The target is a DUF3846 domain-containing protein.

Target sequence: MATQTALIIPADGSPVREVEYQDKDSYRTMSDGVGGTITTCPGFTMDAWANDDGFALALPLNVRVSQAVRAAYPYGIVGDVIIPKLTPTKRAKLTKMGLL

Starting nanobody (VHH), numbered sequentially along the chain: EVQLVESGGGLVQAGGSLRLSCAASGFTFSINVMTWYRQAPGKEREWVAAIYSDGVTFYADSVKGRFTISRDNSKNTVYLQMNSLKPEDTAVYYCNVQDWENPYTATNYWGQGTQVTVSS

Co-folded model of the target and the binder:
Amino acid sequence: MATQTALIIPADGSPVREVEYQDKDSYRTMSDGVGGTITTCPGFTMDAWANDDGFALALPLNVRVSQAVRAAYPYGIVGDVIIPKLTPTKRAKLTKMGLL
Amino acid sequence: EVQLVESGGGLVQAGGSLRLSCAASGFTFSINVMTWYRQAPGKEREWVAAIYSDGVTFYADSVKGRFTISRDNSKNTVYLQMNSLKPEDTAVYYCNVQDWENPYTATNYWGQGTQVTVSS
């Protein structure tokens, strides 16, 4: 499928938002979503990306994501988080985590 | 309404200690994550420490081992014990809560801040 949907979970508590993208633009979309170079956001059972320079840039604590993943990853997540390639199964998991 | 009032700031020599308090009201304190941020002149506001309702804590790397966040739910108060203070800890310290009225959006509330100045 050439067209995908990603979920952006902002650190400032504003509403989550969805963005459409093409597979060929995947990296750019993820990078734009977190505001820089991406790294794996720990604590999810699916691909999730955060800003690789988040601590160096003093990005704000993502309270919502940090709380959602704390059982698997008991450290703080900073900055916006982006989750690629949404499916009905991923949406159901994210809803149970309190992220949707 | 939600109110957060920080206190305990001041001037201290490097290597010294301070204890900040944040008195909270107007929301259900015991279920919310309380967070300390700081902002030095000319810099972006940065997170320092957070404490979850179950007592789990997170710290920025720059303060780990020196700062301790705690909470007293009976007094609706969060504390930041700051030890081994360095000049680079000089900042206005703010407490924050993201009050989630629904699963989609939070309102951020901030206190007025308390100044911490660490002299060399």
């Amino acid at each position: 499928m050439a067209t995908q949907t990603a979920l952006i979970i902002p650190a400032d508590g504003s509403p989550v938002r969805e963005v459409e993208y093409q597979d060929k633009d995947s990296y750019r979309t993820m990078s734009d979503g977190v505001g820089g170079t991406i790294t794996t956001c720990p604590g999810f059972t699916m691909d999730a990306w955060a800003n690789d320079d988040g601590f160096a840039l003093a990005l704000p604590l993502n309270v919502r994501v940090s709380q959602a993943v704390r059982a698997a990853y008991p450290y703080g997540i900073v900055g916006d988080v982006i989750i690629p390639k949404l499916t009905p199964t991923k949406r159901a998991k994210l809803t149970k985590m309190g992220l949707l | 309404e939600v109110q957060l009032v920080e206190s305990g700031g001041g001037l201290v020599q490097a290597g010294g200690s301070l204890r900040l308090s944040c008195a909270a009201s107007g929301f259900t304190f015991s279920i919310n994550v309380m967070t300390w941020y700081r902002q030095a002149p000319g810099k972006e506001r940065e997170w320092v420490a957070a404490i979850y309702s179950d007592g789990v804590t997170f710290y920025a790397d720059s303060v780990k081992g020196r700062f301790t966040i705690s909470r007293d739910n009976s007094k609706n108060t969060v504390y930041l014990q700051m030890n081994s203070l360095k000049p680079e800890d000089t900042a206005v310290y703010y407490c924050n809560v993201q009050d989630w009225e629904n699963p989609y959006t939070a309102t951020n509330y901030w206190g007025q801040g308390t100044q911490v100045t660490v002299s060399s």

All structures and binding effects described here come from computation, and none is measured.

## Step 1: D54Q and T105G

As a result of D54Q in CDR2 and T105G in CDR3, predicted affinity drops. The mutations remove a negative charge from one binder loop and add flexibility to the other. Neither design is placed reliably on the target, so no contacts explain the drop. The starting design remains the parent.

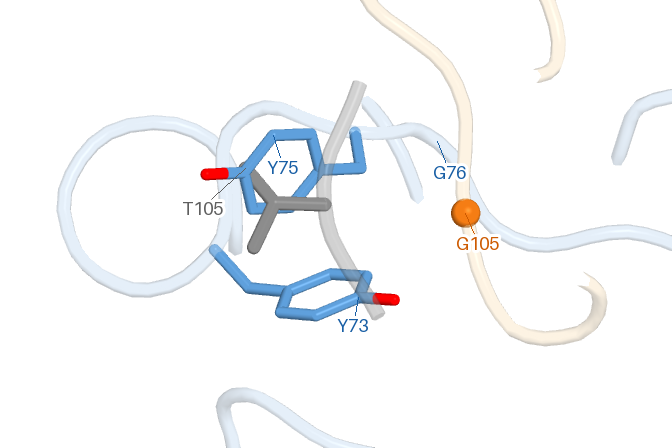
T105G near target Tyr73, Tyr75 and Gly76, with the old binder laid onto the new pose, the old side chain gray, the new residue orange and target residues blue. The close-ups each come from a single predicted structure, whose polar contacts are dashed; the text follows the consensus of the predictions, so the two can differ.

## Step 2: Y52F, V56F and W100Y

Once Y52F, V56F and W100Y are introduced, the binder is predicted to bind more tightly. A defined pose appears. In CDR2, Phe52 lies against Ser66, Gln67 and Arg70 of a target helix, and Phe56 against target Arg70 and Pro74. In CDR3, Tyr100 rests on target Arg64.

Dropping a hydroxyl at 52 and adding a ring at 56 may provide a nonpolar surface for the carbon-rich parts of these target side chains, although no single mutation can be credited. This variant becomes the parent.

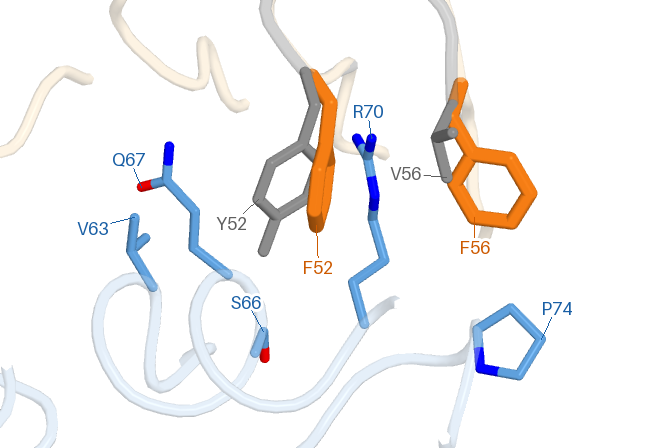
Y52F and V56F beside target Val63, Ser66, Gln67, Arg70 and Pro74.

## Step 3: D54Q, Y104D and T105S

Note on D54Q, Y104D and T105S: together they greatly weaken predicted affinity. In the parent, Asp54 forms a salt bridge with target Arg70, and Thr105 touches target Pro15. Tyr104, in CDR3, lies against target Leu100 and hydrogen-bonds to that residue's backbone, while its own backbone bonds to target Arg64.

The variant has no dependable pose, plausibly because it gives up both the charge pair and the aromatic contact. The parent stays.

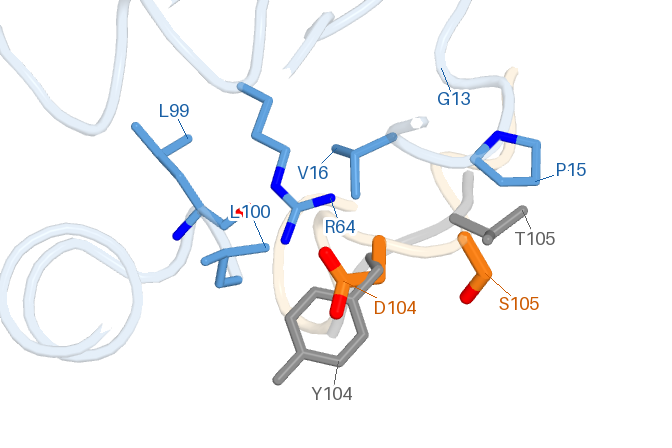
Y104D and T105S laid onto the parent's pose, near target Pro15, Val16, Arg64 and Leu100.

## Step 4: F52Y, F56L and Y104D

Our calculations indicate that F52Y, F56L and Y104D strongly disfavor complex formation. The binder's placement becomes uncertain. The set adds a hydroxyl to the ring facing target Ser66, Gln67 and Arg70, removes the ring beside target Pro74, and puts a carboxylate where Tyr104 meets target Leu100. Any of these could disturb packing, and none is kept.

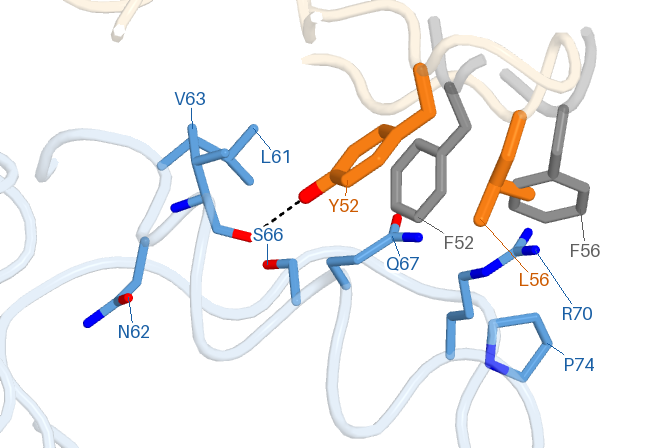
F52Y and F56L with target residues including Ser66, Gln67, Arg70 and Pro74.

## Step 5: F52S and D54N

In our computational screen, F52S with D54N is predicted to weaken binding sharply. No reliable pose remains. Serine is too small to cover the target helix as Phe52 does, and asparagine keeps the shape of Asp54 without the charge that pairs with target Arg70. Both changes probably loosen the hold of CDR2, so the parent is retained.

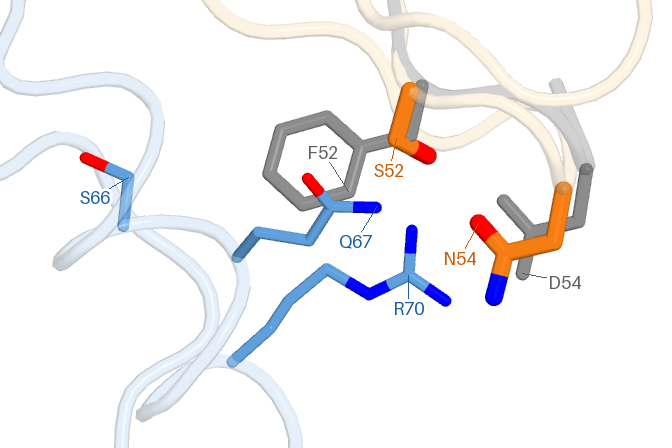
F52S and D54N laid onto the parent's pose, facing target Ser66, Gln67 and Arg70.

## Step 6: Y100D

Our model suggests that Y100D hinders recognition of the target. Tyr100 rests on target Arg64, so an aspartate might be expected to form a salt bridge there, yet the variant has no clear placement. The position seems to need a side chain that can lie along the arginine more than it needs an opposite charge. Tyr100 stays.

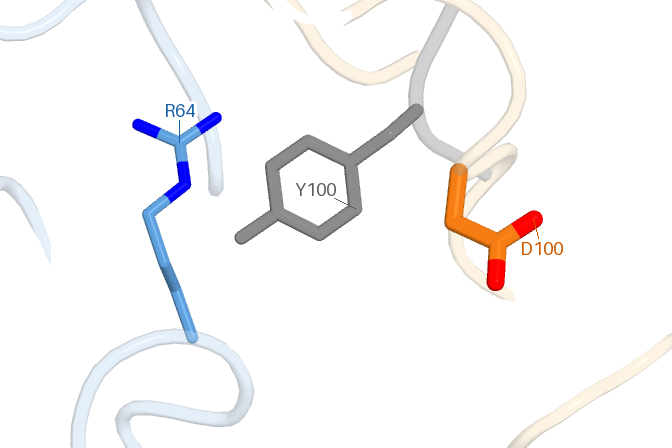
Y100D next to target Arg64.

## Step 7: Y59M

As a result of Y59M, predicted affinity is essentially neither gained nor lost. Neither tyrosine nor methionine at this CDR2 position keeps a consistent contact with the target, which probably explains the tolerance. The neighboring Phe58 loses its contact with target Leu61 at no evident cost. The mutation is not carried forward.

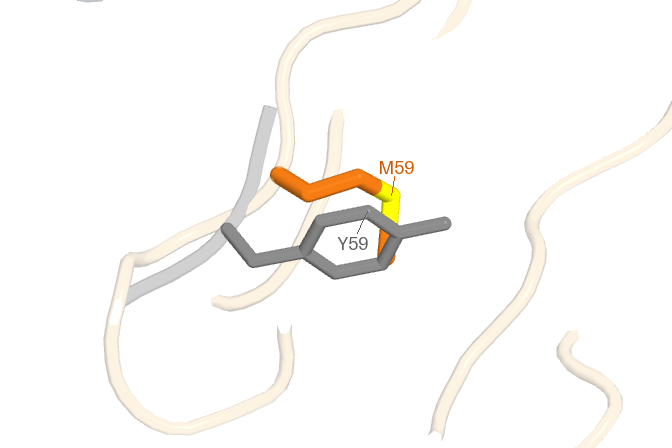
Y59M, with no target residue close enough to draw.

## Step 8: Y100L

Once Y100L is introduced, the modelled binder holds the target more tightly. Leucine still lies against target Arg64, and its backbone now hydrogen-bonds to that residue. Binder Pro103 gives up its own bond to Arg64, gains a backbone-to-backbone hydrogen bond with target Val16, and settles against target Val16 and Leu99.

Elsewhere, binder Tyr37 loses contact with target Pro60, and binder Gln98 loses its bond to the backbone of target Ala11. The smaller side chain may let CDR3 seat itself well enough to outweigh these losses. The Y100L variant becomes the parent.

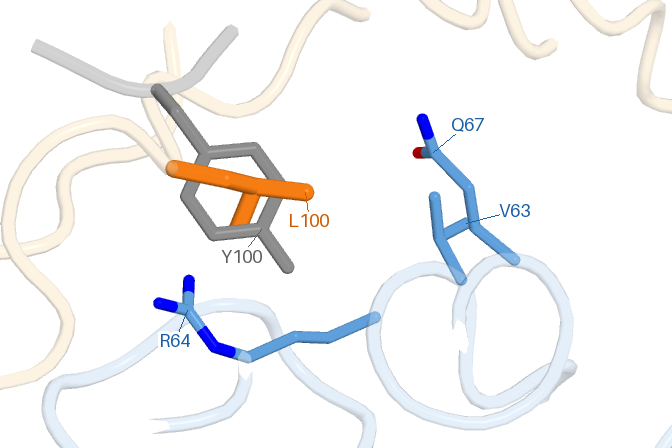
Y100L beside target Val63, Arg64 and Gln67.

## Step 9: F52I and Y104S

Note on F52I and Y104S: the pair severely weakens computed affinity. In the parent, Phe52 covers the target helix, while Tyr104 now touches target Val16 and Leu100 and hydrogen-bonds to target Glu18. The variant cannot be placed with confidence. Branched isoleucine may fit the helix less well than a flat ring, and serine lacks tyrosine's reach, but the effects cannot be separated. The parent stays.

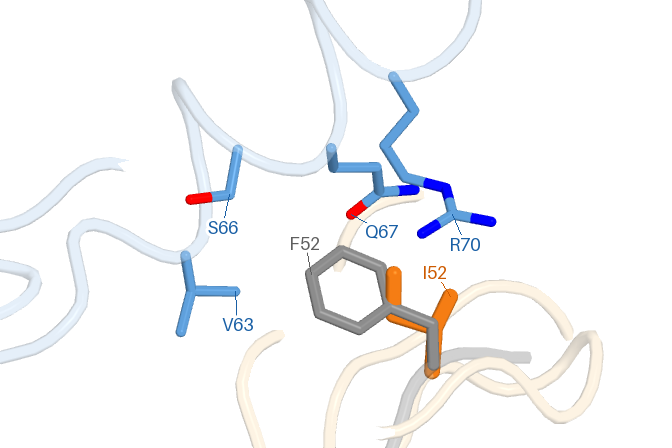
F52I laid onto the parent's pose, near target Val63, Ser66, Gln67 and Arg70.

## Step 10: L100Q

Our calculations indicate that L100Q is roughly neutral toward complex formation. Glutamine keeps the packing against target Arg64 but loses the backbone hydrogen bond, suggesting that this bond is dispensable. Binder Val33 gains contact with target Gln67, Tyr104 leans on target Glu18, and Phe58 trades target Tyr75 for Val78. An uncharged side chain of similar size appears sufficient. The parent keeps leucine.

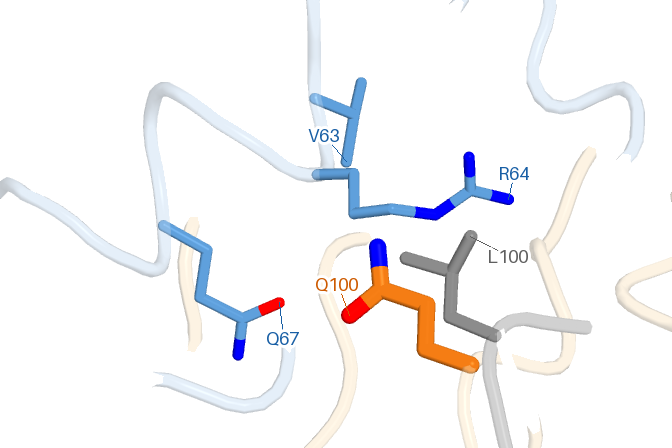
L100Q with target Val63, Arg64 and Gln67.

## Step 11: T35S and P103A

In our computational screen, T35S with P103A is predicted to weaken binding. Thr35, in CDR1, only grazes target Val63, and serine makes no lasting contact. Ala103 loses proline's backbone bond to target Val16 and merely brushes target Arg64, Gly98, Leu99 and Leu100.

The binder's own Leu100 also comes away from target Arg64. Tyr37 regains target Pro60, and Phe58 exchanges target Leu61 for Pro74. The contacts point toward a CDR3 loosened by losing its rigid proline, though T35S may contribute. Neither mutation is kept.

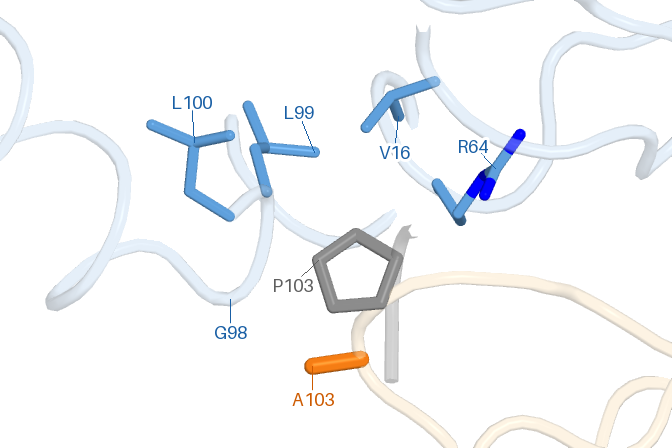
P103A among target Val16, Arg64, Gly98, Leu99 and Leu100.

## Step 12: F52I and P103W

Our model suggests that F52I with P103W greatly hinders recognition of the target. No trustworthy pose emerges. Isoleucine again removes the ring from the target helix, and tryptophan may be too bulky for the spot that Pro103 occupies against target Val16, Leu99 and Leu100. Either could be responsible, and the parent is unchanged.

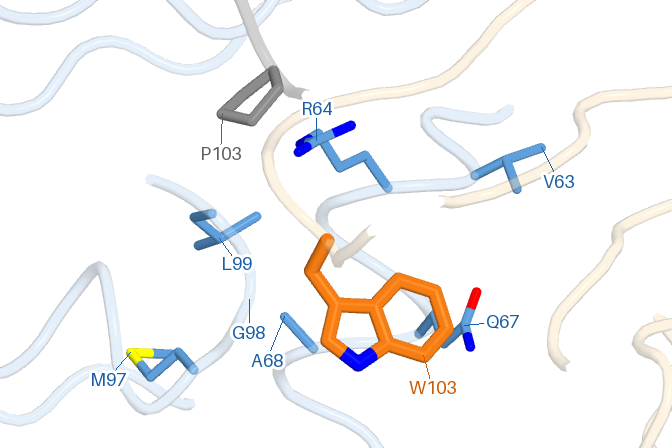
P103W laid onto the parent's pose, near target residues including Arg64, Gln67, Met97 and Leu99.

## Step 13: L100M

As a result of L100M, predicted affinity stays about level. Methionine lies against target Val63 as well as Arg64, but lacks leucine's backbone hydrogen bond. Leucine, glutamine and methionine thus perform alike, consistent with a preference for medium-sized, uncharged side chains over a large ring or a short acid. Leucine stays in the parent.

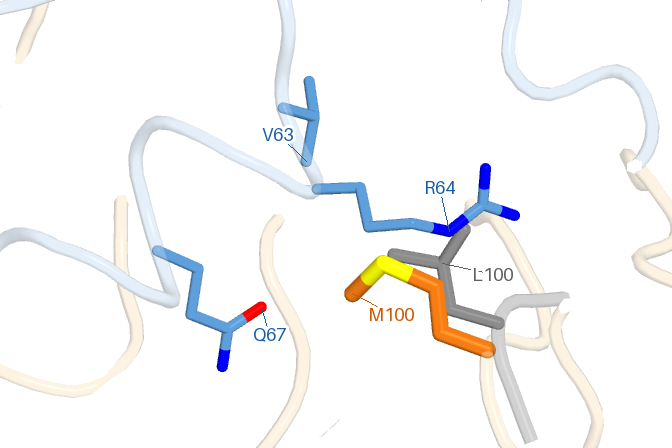
L100M alongside target Val63, Arg64 and Gln67.

## Step 14: F52Y and F56V

Once F52Y and F56V are introduced, the binder is predicted to bind far more loosely. Both positions revert to their starting residues, and the pose built around target Ser66, Gln67, Arg70 and Pro74 is no longer reliable, even with binder Leu100 present. This supports a major role for at least one of the two phenylalanines, without showing which. The parent keeps both.

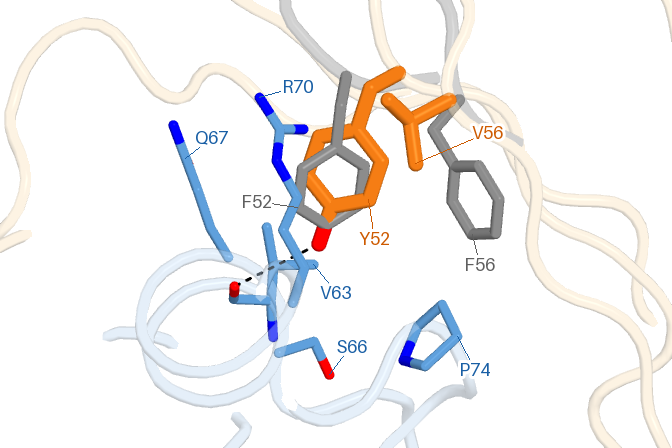
F52Y and F56V near target Val63, Ser66, Gln67, Arg70 and Pro74.

## Step 15: F52I, L100A and P103D

Note on F52I, L100A and P103D: the combination weakens modelled affinity by a wide margin. The pose is unresolved. The set removes the ring on the target helix, shortens the side chain along target Arg64, and places a charge where Pro103 meets the nonpolar target residues Val16, Leu99 and Leu100. Lost packing is a likely cause, though each mutation's share is unknown. The parent stays.

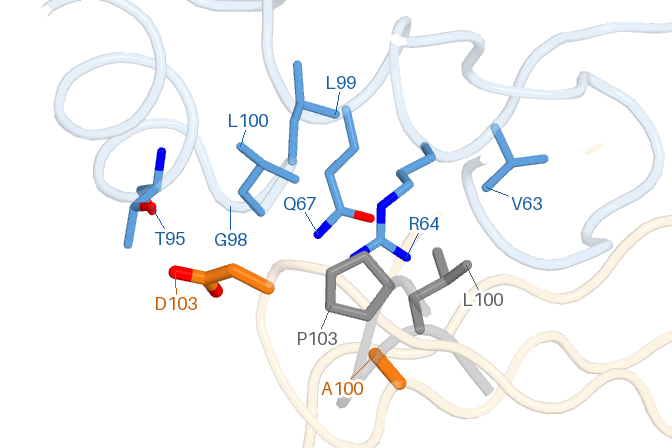
P103D and L100A laid onto the parent's pose, near target Val63, Arg64, Leu99 and Leu100.

## Step 16: P103Y

Our calculations indicate that P103Y strongly disfavors complex formation. Tyrosine holds no stable contact, so proline's packing and its backbone bond to target Val16 disappear. Binder Leu100 also loses its hold on target Arg64. Tyr37 returns to target Pro60 and Gln98 to the backbone of target Ala11, without making up the loss.

This single mutation shows that position 103 matters in this parent. Since the Arg64 contacts also vanish in step 11, proline probably helps shape the surrounding loop. Pro103 is retained.

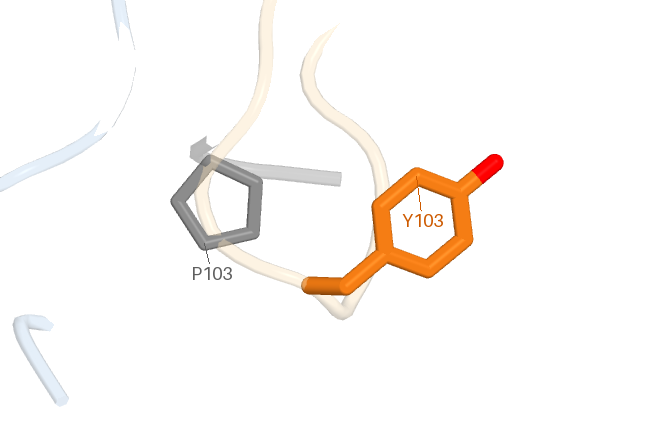
P103Y with the old binder laid onto the new pose and no target residue near enough to draw.

## Step 17: F52R and F58L

In our computational screen, F52R with F58L is predicted to weaken binding greatly. The variant has no settled placement. Arginine at 52 would bring a positive charge close to target Arg70, which may repel it. Leucine at 58 replaces a CDR2 ring that rests on target Leu61, Tyr75 and Gly76, with a separate effect that cannot be judged here. Both are discarded.

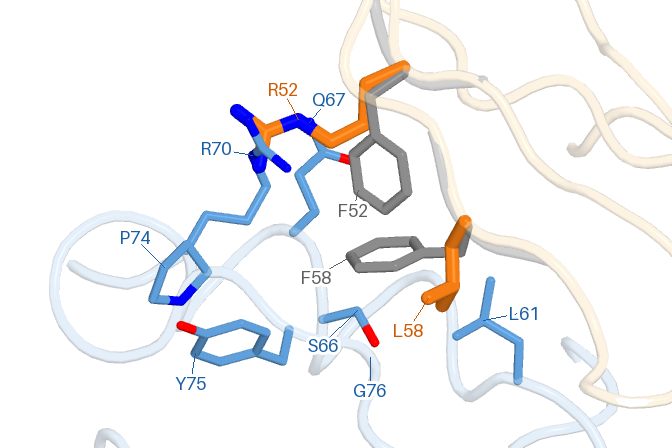
F58L and F52R laid onto the parent's pose, with target residues including Leu61, Ser66, Arg70 and Tyr75.

## Step 18: F56E and Q98S

Our model suggests that F56E with Q98S severely hinders recognition of the target. In the parent, Phe56 lies against target Arg70 and Pro74, and Gln98 in CDR3 against target Val63. Glutamate could in principle pair with Arg70, but no convincing pose forms. As in step 6, an acid may be a poor substitute for packing along an arginine, although the shorter Ser98 could also be responsible. The parent stays.

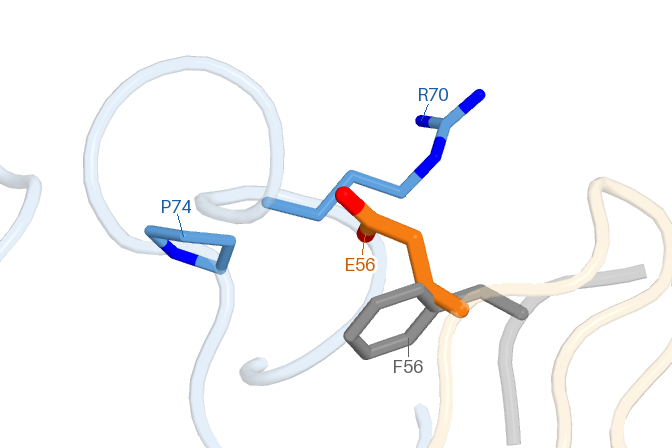
F56E beside target Arg70 and Pro74.

## Step 19: F58M and Y104F

As a result of F58M and Y104F, predicted affinity rises substantially. Met58 keeps the contact with target Tyr75 and reaches target Ser66 in place of Leu61 and Gly76. Phe104 lacks the hydroxyl that bonds to target Glu18, leaves target Val16 and Leu100, and only skims target Pro15. Framework Tyr37 now rests on target Pro60 and hydrogen-bonds to the backbone of target Leu61.

Flexible methionine may let the framework sit closer to the target. The reduced contacts at 104 do not explain a gain, but neither mutation is tested alone. Both are carried forward.

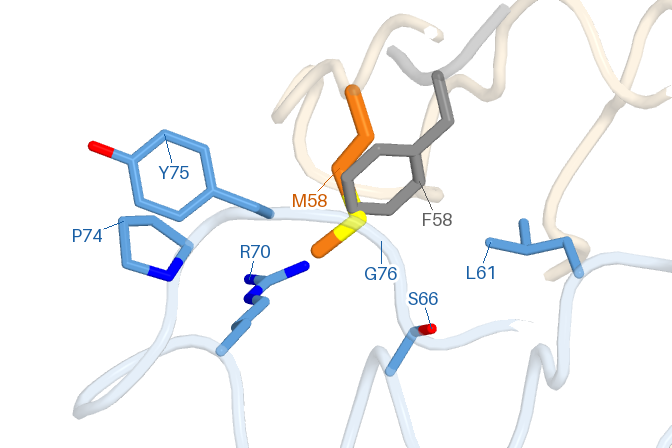
F58M among target Leu61, Ser66, Arg70, Pro74, Tyr75 and Gly76.

## The final design

The step 19 variant is the best overall, carrying Y52F, V56F, F58M, W100L and Y104F relative to the start. It is predicted to bind far better than the starting nanobody, with a confidently modelled interface.

Final sequence: EVQLVESGGGLVQAGGSLRLSCAASGFTFSINVMTWYRQAPGKEREWVAAIFSDGFTMYADSVKGRFTISRDNSKNTVYLQMNSLKPEDTAVYYCNVQDLENPFTATNYWGQGTQVTVSS

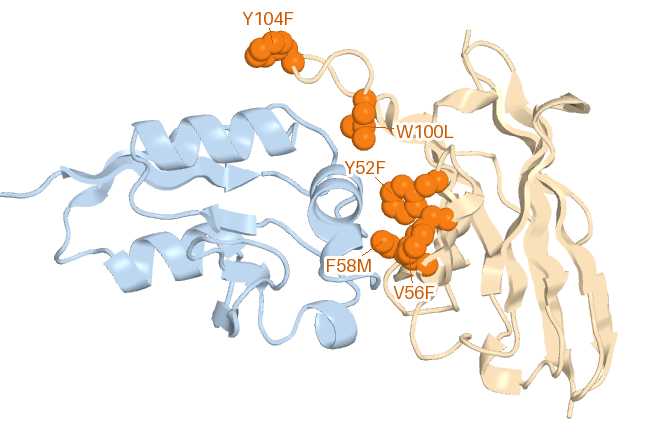
The whole final complex, with the target pale blue, the binder pale orange and the side chains that differ from the start as orange spheres.

## What the target wants from a binder

The predictions favor a binder that covers the target's helical residues Val63, Arg64, Ser66, Gln67 and Arg70, and the loops beside them, with mostly uncharged side chains. In CDR2, this means phenylalanine at 52 against target Ser66 and Gln67, phenylalanine at 56 against target Arg70 and Pro74, and aspartate at 54 for the salt bridge to Arg70. Methionine at 58, against target Ser66 and Tyr75, is favored together with Phe104. All of these preferences rest on combined mutations.

In CDR3, the predictions favor leucine, methionine or glutamine at 100, along target Arg64. They also favor keeping Pro103, probably for loop shape, although it is not among the main final contacts. Gln98 and Asn108 supply hydrogen bonds to the target backbone at Ala11 and Asp12, respectively. Val33 meets target Val63, while the framework aromatics extend the interface, Tyr37 at target Pro60 and Leu61, and Trp47 at target Leu61, Gly76 and Val78.

The clearest changes to avoid are aspartate at 100 and tyrosine at 103, each of which weakens predicted binding alone. Every combination that replaces Phe52, Asp54 or Phe56 also fares worse. Around the target's arginines, the predictions favor keeping the existing salt bridge and the packing beside it over exchanging packing residues for more acids.